The starting design was a 71-residue minibinder that laid two helices against a GerMN domain-containing protein from Micrococcaceae.

Target sequence: MDAENYGPAVYYVAIDDGGARGVRFGCNDSLVPVRGVAVPGDPLSVALGRLLETGMPVDSDAALYDALADSSLQYLSGYMSGSTAVVNLSGSLRPGGVCDIPRIQAQLTQTIVQASGASRAEIYVNGRTLTEALSVR

Starting binder: SLEELKEELEEMEDWYKGLKENFEDFEEDYYENGGTVDPVQAQILSEDFEIFLRFYAQLLEEYREEVRRQQ

A model of the two together, with the target as the first chain:
Amino acid sequence: MDAENYGPAVYYVAIDDGGARGVRFGCNDSLVPVRGVAVPGDPLSVALGRLLETGMPVDSDAALYDALADSSLQYLSGYMSGSTAVVNLSGSLRPGGVCDIPRIQAQLTQTIVQASGASRAEIYVNGRTLTEALSVR
Amino acid sequence: SLEELKEELEEMEDWYKGLKENFEDFEEDYYENGGTVDPVQAQILSEDFEIFLRFYAQLLEEYREEVRRQQ
Repeated sequence: MDAENYGPAVYYVAIDDGGARGVRFGCNDSLVPVRGVAVPGDPLSVALGRLLETGMPVDSDAALYDALADSSLQYLSGYMSGSTAVVNLSGSLRPGGVCDIPRIQAQLTQTIVQASGASRAEIYVNGRTLTEALSVR
Repeated sequence: SLEELKEELEEMEDWYKGLKENFEDFEEDYYENGGTVDPVQAQILSEDFEIFLRFYAQLLEEYREEVRRQQ
């Protein structure tokens, strides 16, 4: 069944789920795609707008975790460099603990890659690579 | 504080366990699928491993510095 009436996938986390609800990663978590209603506009801008907005959709069967919930990020720009999506963000990035590091990376990376069609993402926060920005706390 | 860094190192160990299990699942899927690779799974595993190594080295150094500071 095609998802013509659904927007791009935005990724959230099922904590300690062992891959049951999605792709297994990090501290035994699952990376879970969530789609909203399709809206006009650039899919990357739509996906990041949804991922970076405050509040996240609540699954009827179980709460999904948003490792970006304490962060306040804005999408500044994005462009393709070959098969890589280069994305610039600004704001504050506040992981809650060590296991939030892979969660934030996976949520941002897969949301960008899926929405842009890229093979990978290069993500910058306030001009630093995502990895550098995550290492500051 | 030293106690906070110890707790973070314990979380790094949980992350490592997750990486190991994810790699084992990836290997199992590879053989079950006739030696083909799921590119999404491979990308996630590769990126997870790279960031783990960087943060583990950093956290260990922060722990060593904190031990020196408290002596």

On binder helix 1, W15 sat among the target's G26, C27, V98, I101 and P102, while E21 and D25 formed salt bridges with target R24. Helix 2 contributed I44, I51 and F55, along with several polar contacts. Nothing was measured in a lab: every structure and outcome here was a computed prediction. Each mutant was built on the best design so far, the baseline, and compared with it.

E21→R reversed the charge of a helix 1 glutamate that paired with target R24. With this swap present, the binder's predicted hold stayed about the same, and the baseline stood. The arginine still lay against target R24, now with like charges close together, so the original salt bridge was probably dispensable.

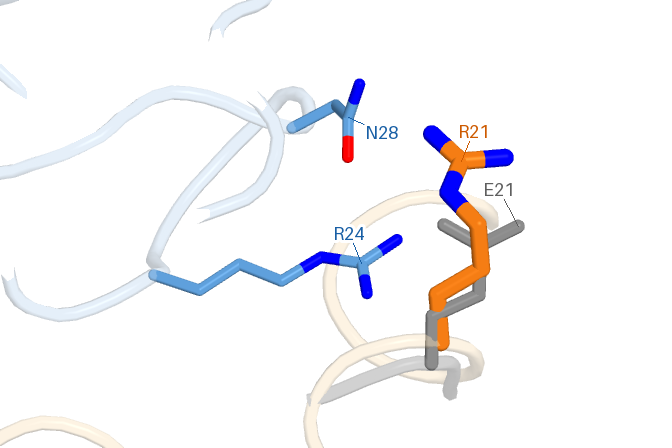
E21→R beside target R24 and N28, with the old side chain gray, the new one orange and target residues blue. Only one of the repeated predictions is pictured each time, with dashes for its possible hydrogen bonds; only those that persist from model to model count as bonds in the text.

N22→L/Q43→Y/D48→L replaced polar residues on both helices that hydrogen-bonded to the target backbone at R24, S119 and G26, respectively. The affinity prediction was a steep decline from the baseline. No reliable pose emerged. Leucine side chains cannot hydrogen-bond and tyrosine needs extra room, but the blame could not be divided among the swaps.

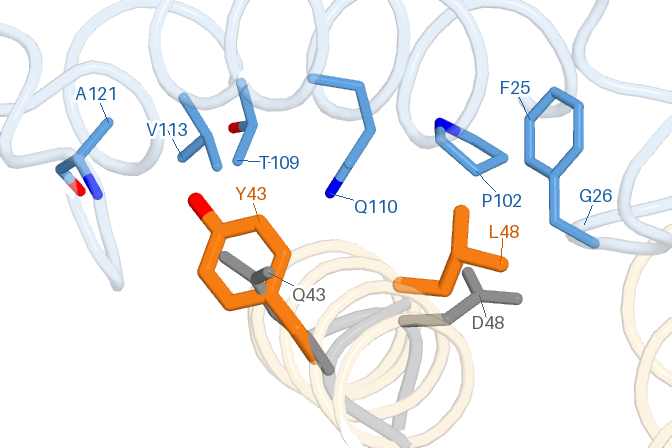
Q43→Y and D48→L overlaid on the earlier pose, near target G26, P102, T109 and Q110.

R54→I put a branched hydrocarbon on helix 2, where arginine had rested against target T131. Bearing this swap, the binder was predicted to bind more strongly, and it became the baseline. Isoleucine kept that contact, binder I44 gained target F25, and binder Q58 lost its packing and backbone hydrogen bond with target S135. A compact nonpolar group may have suited the threonine's methyl better than a long, charged one.

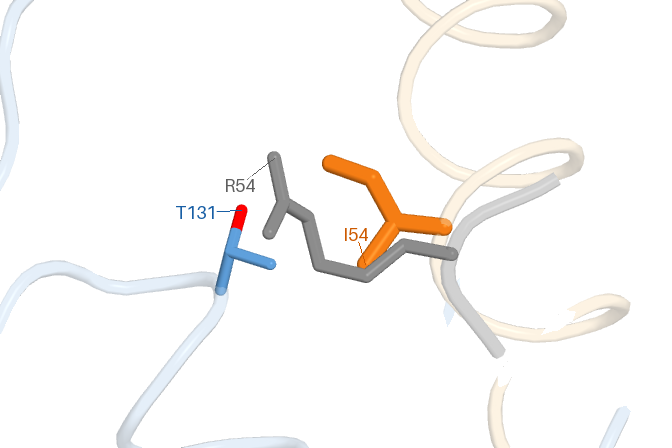
R54→I next to target T131.

V40→Y/D48→Y/I51→F added aromatic rings along helix 2. Binder V40 had grazed target Q110 and Q114, D48 had bonded to the backbone of target G26, and I51 had leaned on target I101 and Q105. This variant was predicted to bind far worse. It could not be placed with confidence, perhaps because the rings crowded a closely fitting helix face.

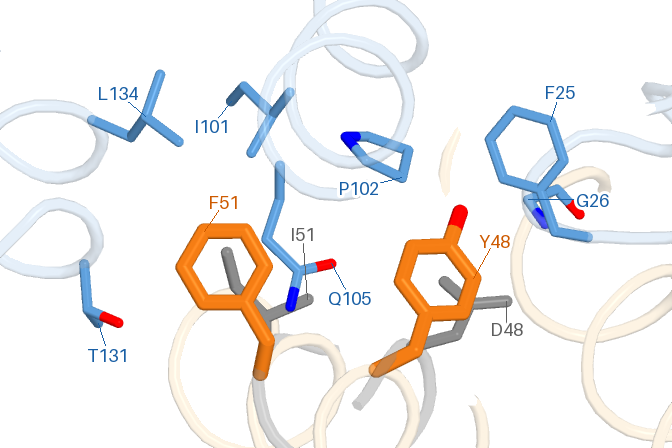
I51→F and D48→Y among target F25, G26, I101, Q105 and L134.

W15→V shrank the helix 1 tryptophan that spanned target G26, C27, V98, I101 and P102. Carrying it, the binder formed a much weaker predicted interaction than the baseline. Valine reached only target C27, and the hydrogen bonds from binder E11 to target V98 and binder E47 to target Q105 disappeared. Valine was probably too small to bridge this largely nonpolar patch.

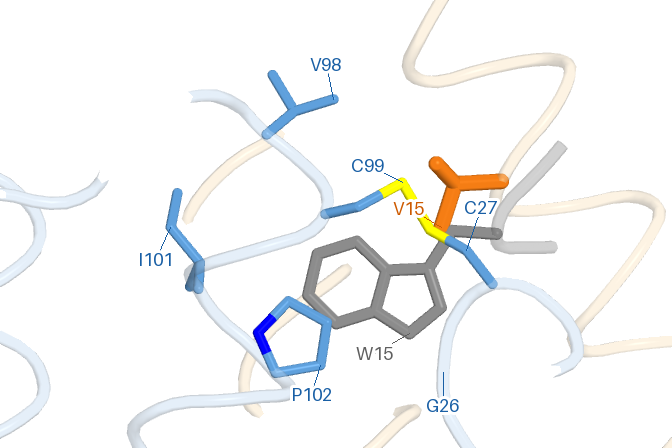
W15→V with target G26, C27, V98, I101 and P102.

M12→S/D14→E/Q58→L changed both helices. Binder M12 had touched target V98, D14 had no steady partner, and Q58 had a hydrogen bond to target S135 in this baseline. With these swaps in place, the predicted hold tightened, and all three were carried forward. Serine only brushed target V98, glutamate brushed target C27, and leucine settled against target S135. Binder I51 gained target T131 and L134, while binder F55 traded target L134 for V98. Better seating of helix 2 was a plausible cause, though no swap was isolated.

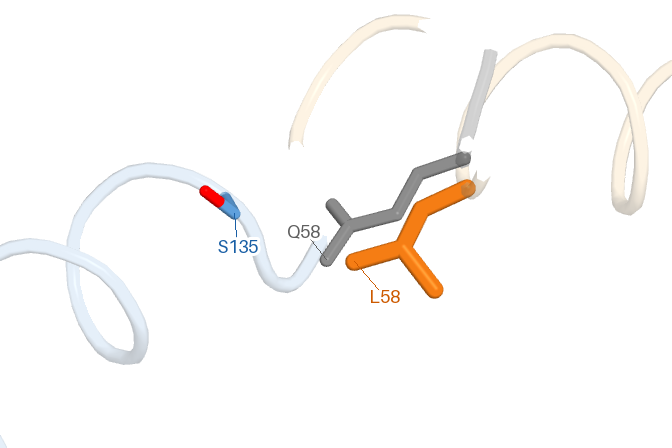
Q58→L beside target S135.

D48→S removed the charge from a helix 2 residue that bonded to the backbone of target G26. Computed affinity improved over the baseline, so this swap was kept too. Serine only skimmed target P102 and Q105, but binder P39 now met target S119, and binder V40 met target Q110 and V113. Binder W15, Q43 and I44 lost their contacts with target G26, S119 and V23, respectively. A small, neutral residue may have let the helix settle without the cost of partly burying a charge.

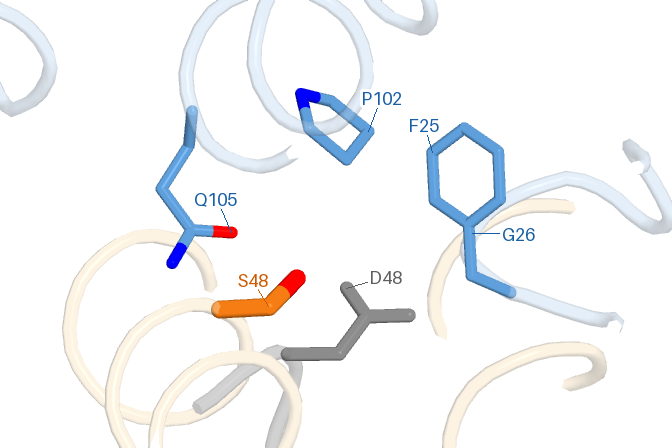
D48→S near target F25, G26, P102 and Q105.

I44→K/E47→F/E50→A altered the middle of helix 2, where I44 lay on target A106 and T109, E47 paired with target R120, and E50 touched target T131. Bearing these swaps, the binder was expected to bind much less strongly. There was no dependable pose to inspect. Putting lysine on a nonpolar contact and removing a salt bridge were both plausible costs.

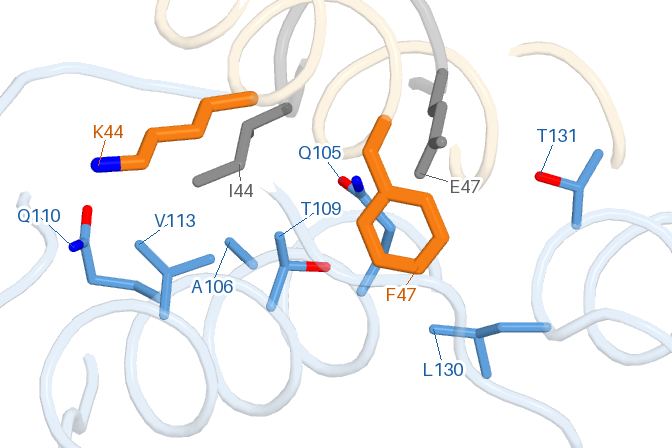
I44→K and E47→F overlaid on the earlier pose, near target Q105, A106, T109 and T131.

T36→I changed a binder loop residue with no lasting target contact. The variant was predicted to bind about as well and was not kept. Isoleucine also stayed clear of the target, presumably leaving its added nonpolar surface unused.

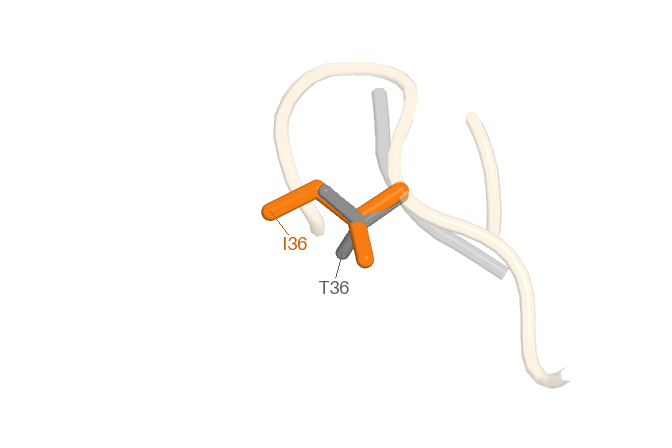
T36→I, with no target residue close enough to draw.

W15→M put a flexible chain in place of the ring that covered target C27, V98, I101 and P102. Carrying methionine, the binder had a far weaker modelled interaction than the baseline. The new residue lost target I101 but kept the others, while binder E11 let go of target C99 and binder N22 lost its bond to the backbone of target R24. Together with the valine result, this suggested that the patch needed tryptophan's broad, rigid shape as well as its hydrophobicity.

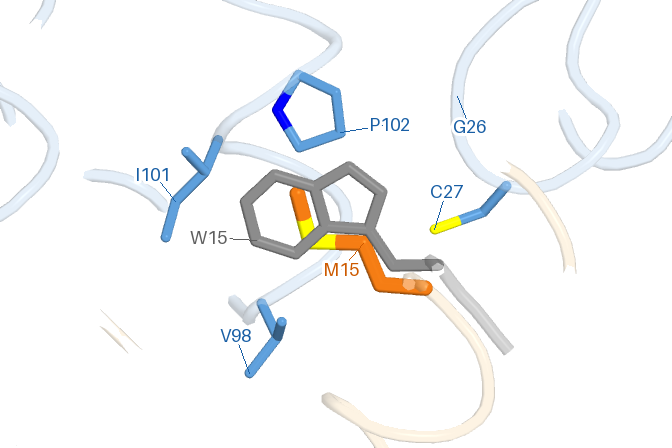
W15→M with target C27, V98, I101 and P102.

E24→K flipped a charge on binder helix 1 at a position without a steady target partner. With lysine present, the predicted hold was about unchanged, and the baseline stayed. Lysine found no partner either, which probably explained the indifference.

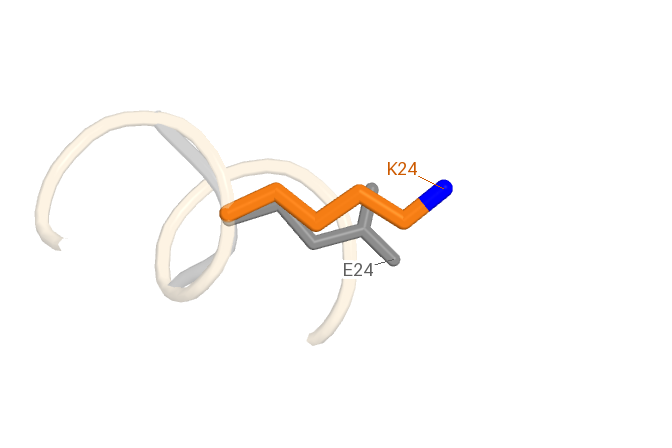
Binder E24→K, with no target residue within drawing range.

L59→F enlarged a helix 2 leucine that lay against target R137. The affinity prediction was a large drop from the baseline. Phenylalanine still touched target R137, yet binder E11 lost target C99 and binder N22 lost its bond to target R24. The ring may have nudged the whole binder, since the local contact did not explain the loss.

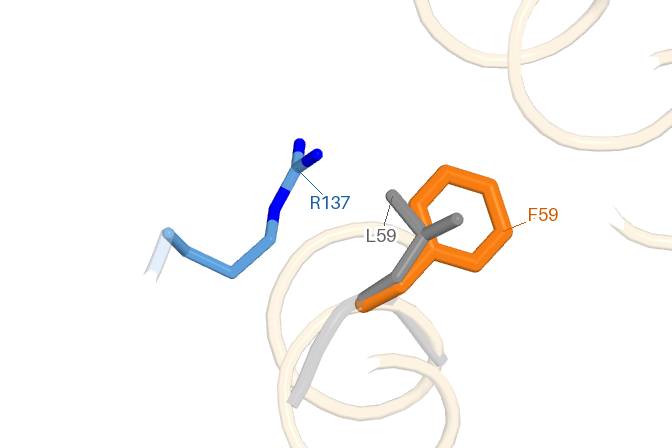
L59→F against target R137.

W15→F/L59→W/E62→W trimmed the ring on the patch around target V98 and enlarged two helix 2 residues, the leucine touching target R137 and the glutamate salt-bridged to it. Bearing all three, the binder was predicted to bind far less strongly. Its position on the target was uncertain. Reduced ring coverage, crowding and the missing charge pair could each have contributed.

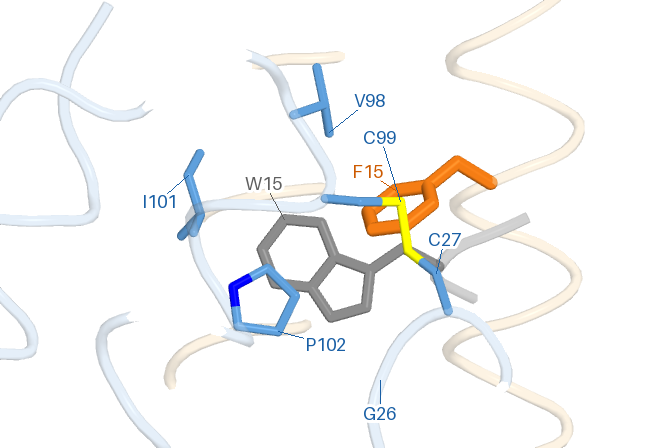
W15→F overlaid on the earlier pose, among target C27, V98, I101 and P102.

G18→Q/I51→E/L58→E added polar side chains to both helices. Binder G18 had just reached target G26, I51 had nestled against target Q105, T131 and L134, and L58 had contacted target V136 and R137. This variant bound much worse in the prediction. No trustworthy pose resulted, possibly because carboxylates are costly to bury where hydrocarbons had fitted.

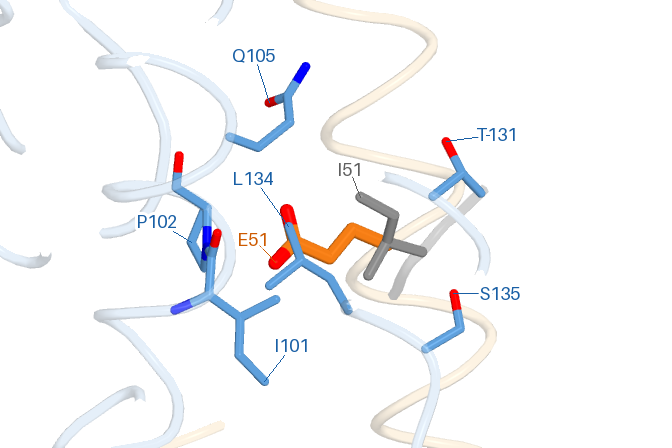
I51→E overlaid on the earlier pose, near target I101, Q105, T131 and L134.

E8→D/L58→F/L59→E reworked the residues around target R137. Binder E8 had paired with it and touched target V98, while both leucines lay against it, L58 also reaching target V136. Carrying these swaps, the binder formed a far weaker computed interaction than the baseline. The pose was unresolved, but an extra acid near the arginine apparently could not offset the shorter reach and altered packing.

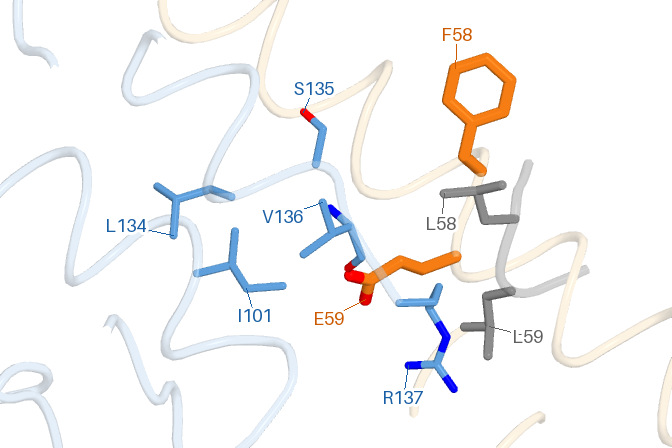
L58→F and L59→E overlaid on the earlier pose, near target S135, V136 and R137.

L59→Q exchanged the leucine on target R137 for a polar residue of similar size. With glutamine there, the predicted hold loosened sharply, and no convincing pose was found. Since phenylalanine had also fared badly, the position seemed to need both leucine's shape and its nonpolar character, perhaps partly to support the binder's own fold.

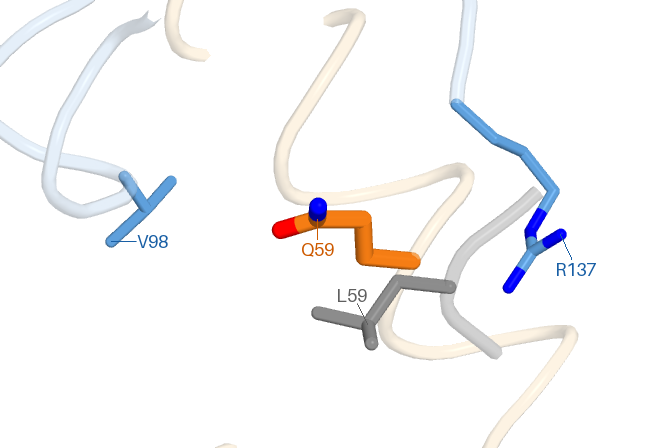
L59→Q with target V98 and R137.

S12→M/I44→V/I51→E restored methionine where serine grazed target V98, shortened the isoleucine on target A106 and T109, and put a charge against target Q105, T131 and L134. Predicted affinity fell far below the baseline. Methionine regained its packing on target V98, valine lay on target F25, and glutamate hydrogen-bonded to target Q105 and T131 but left L134. Binder E11 and P39 also lost target C99 and S119, respectively. The new hydrogen bonds may not have repaid the lost nonpolar packing, though the swaps were not separated.

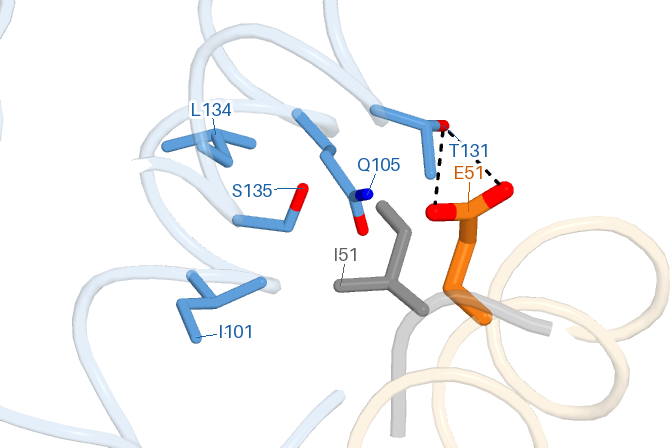
I51→E among target I101, Q105, T131, L134 and S135.

V37→A trimmed a binder loop residue that had no regular contact with the target. Bearing alanine, the binder was expected to bind with roughly unchanged strength, and the swap was not adopted. Alanine likewise made no steady contact. Binder N22 lost its bond to the backbone of target R24, suggesting that this bond alone mattered little.

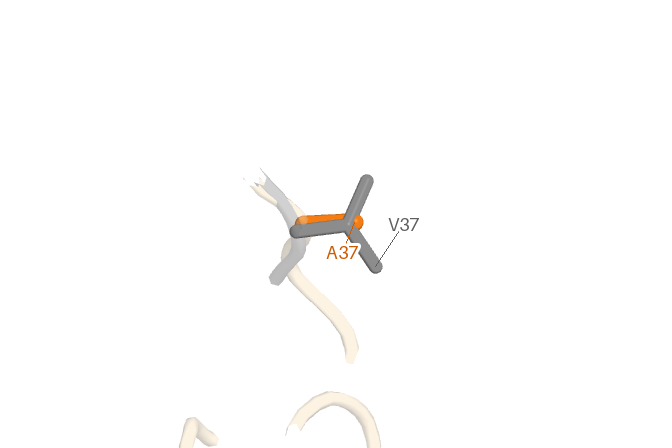
V37→A, with no target residue near enough to show.

The best design overall carried M12→S/D14→E/D48→S/R54→I/Q58→L. It had a confidently modelled interface and was predicted to bind far better than the start.

Final binder: SLEELKEELEESEEWYKGLKENFEDFEEDYYENGGTVDPVQAQILSESFEIFLIFYALLLEEYREEVRRQQ

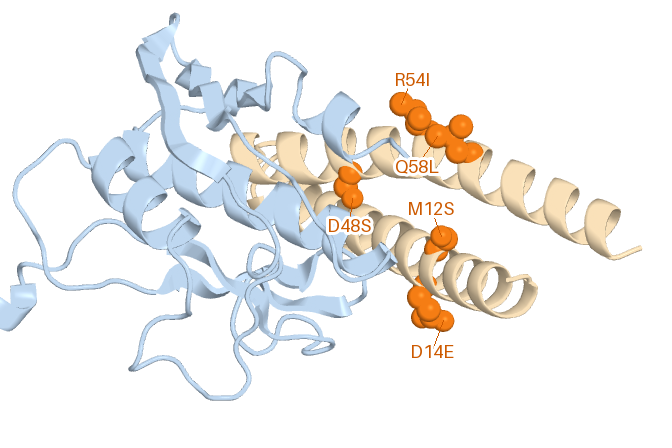
The final complex, with the target pale blue, the binder pale orange and side chains that differ from the start as orange spheres.

On helix 1, the predictions favored tryptophan at binder position 15, spread across target C27, V98, I101 and P102. On helix 2, they favored a nonpolar face of I44, I51, I54, F55, L58 and L59, running from target A106 and T109 to the target's tail at L134 through R137. Single swaps supported W15, I54, L59 and a small, neutral serine at 48, whereas the rest depended on contacts or combined swaps.

Around that core, binder acids met target arginines: E8 and E62 with R137, E47 with R120, and E21 and D25 with R24. Binder E21 nevertheless tolerated reversal, and the swaps at binder positions 24, 36 and 37 made little difference. The predictions argued against shrinking W15 or making L59 aromatic or polar and, less directly, against charging positions 44 and 51 or loading helix 2 with bulky rings.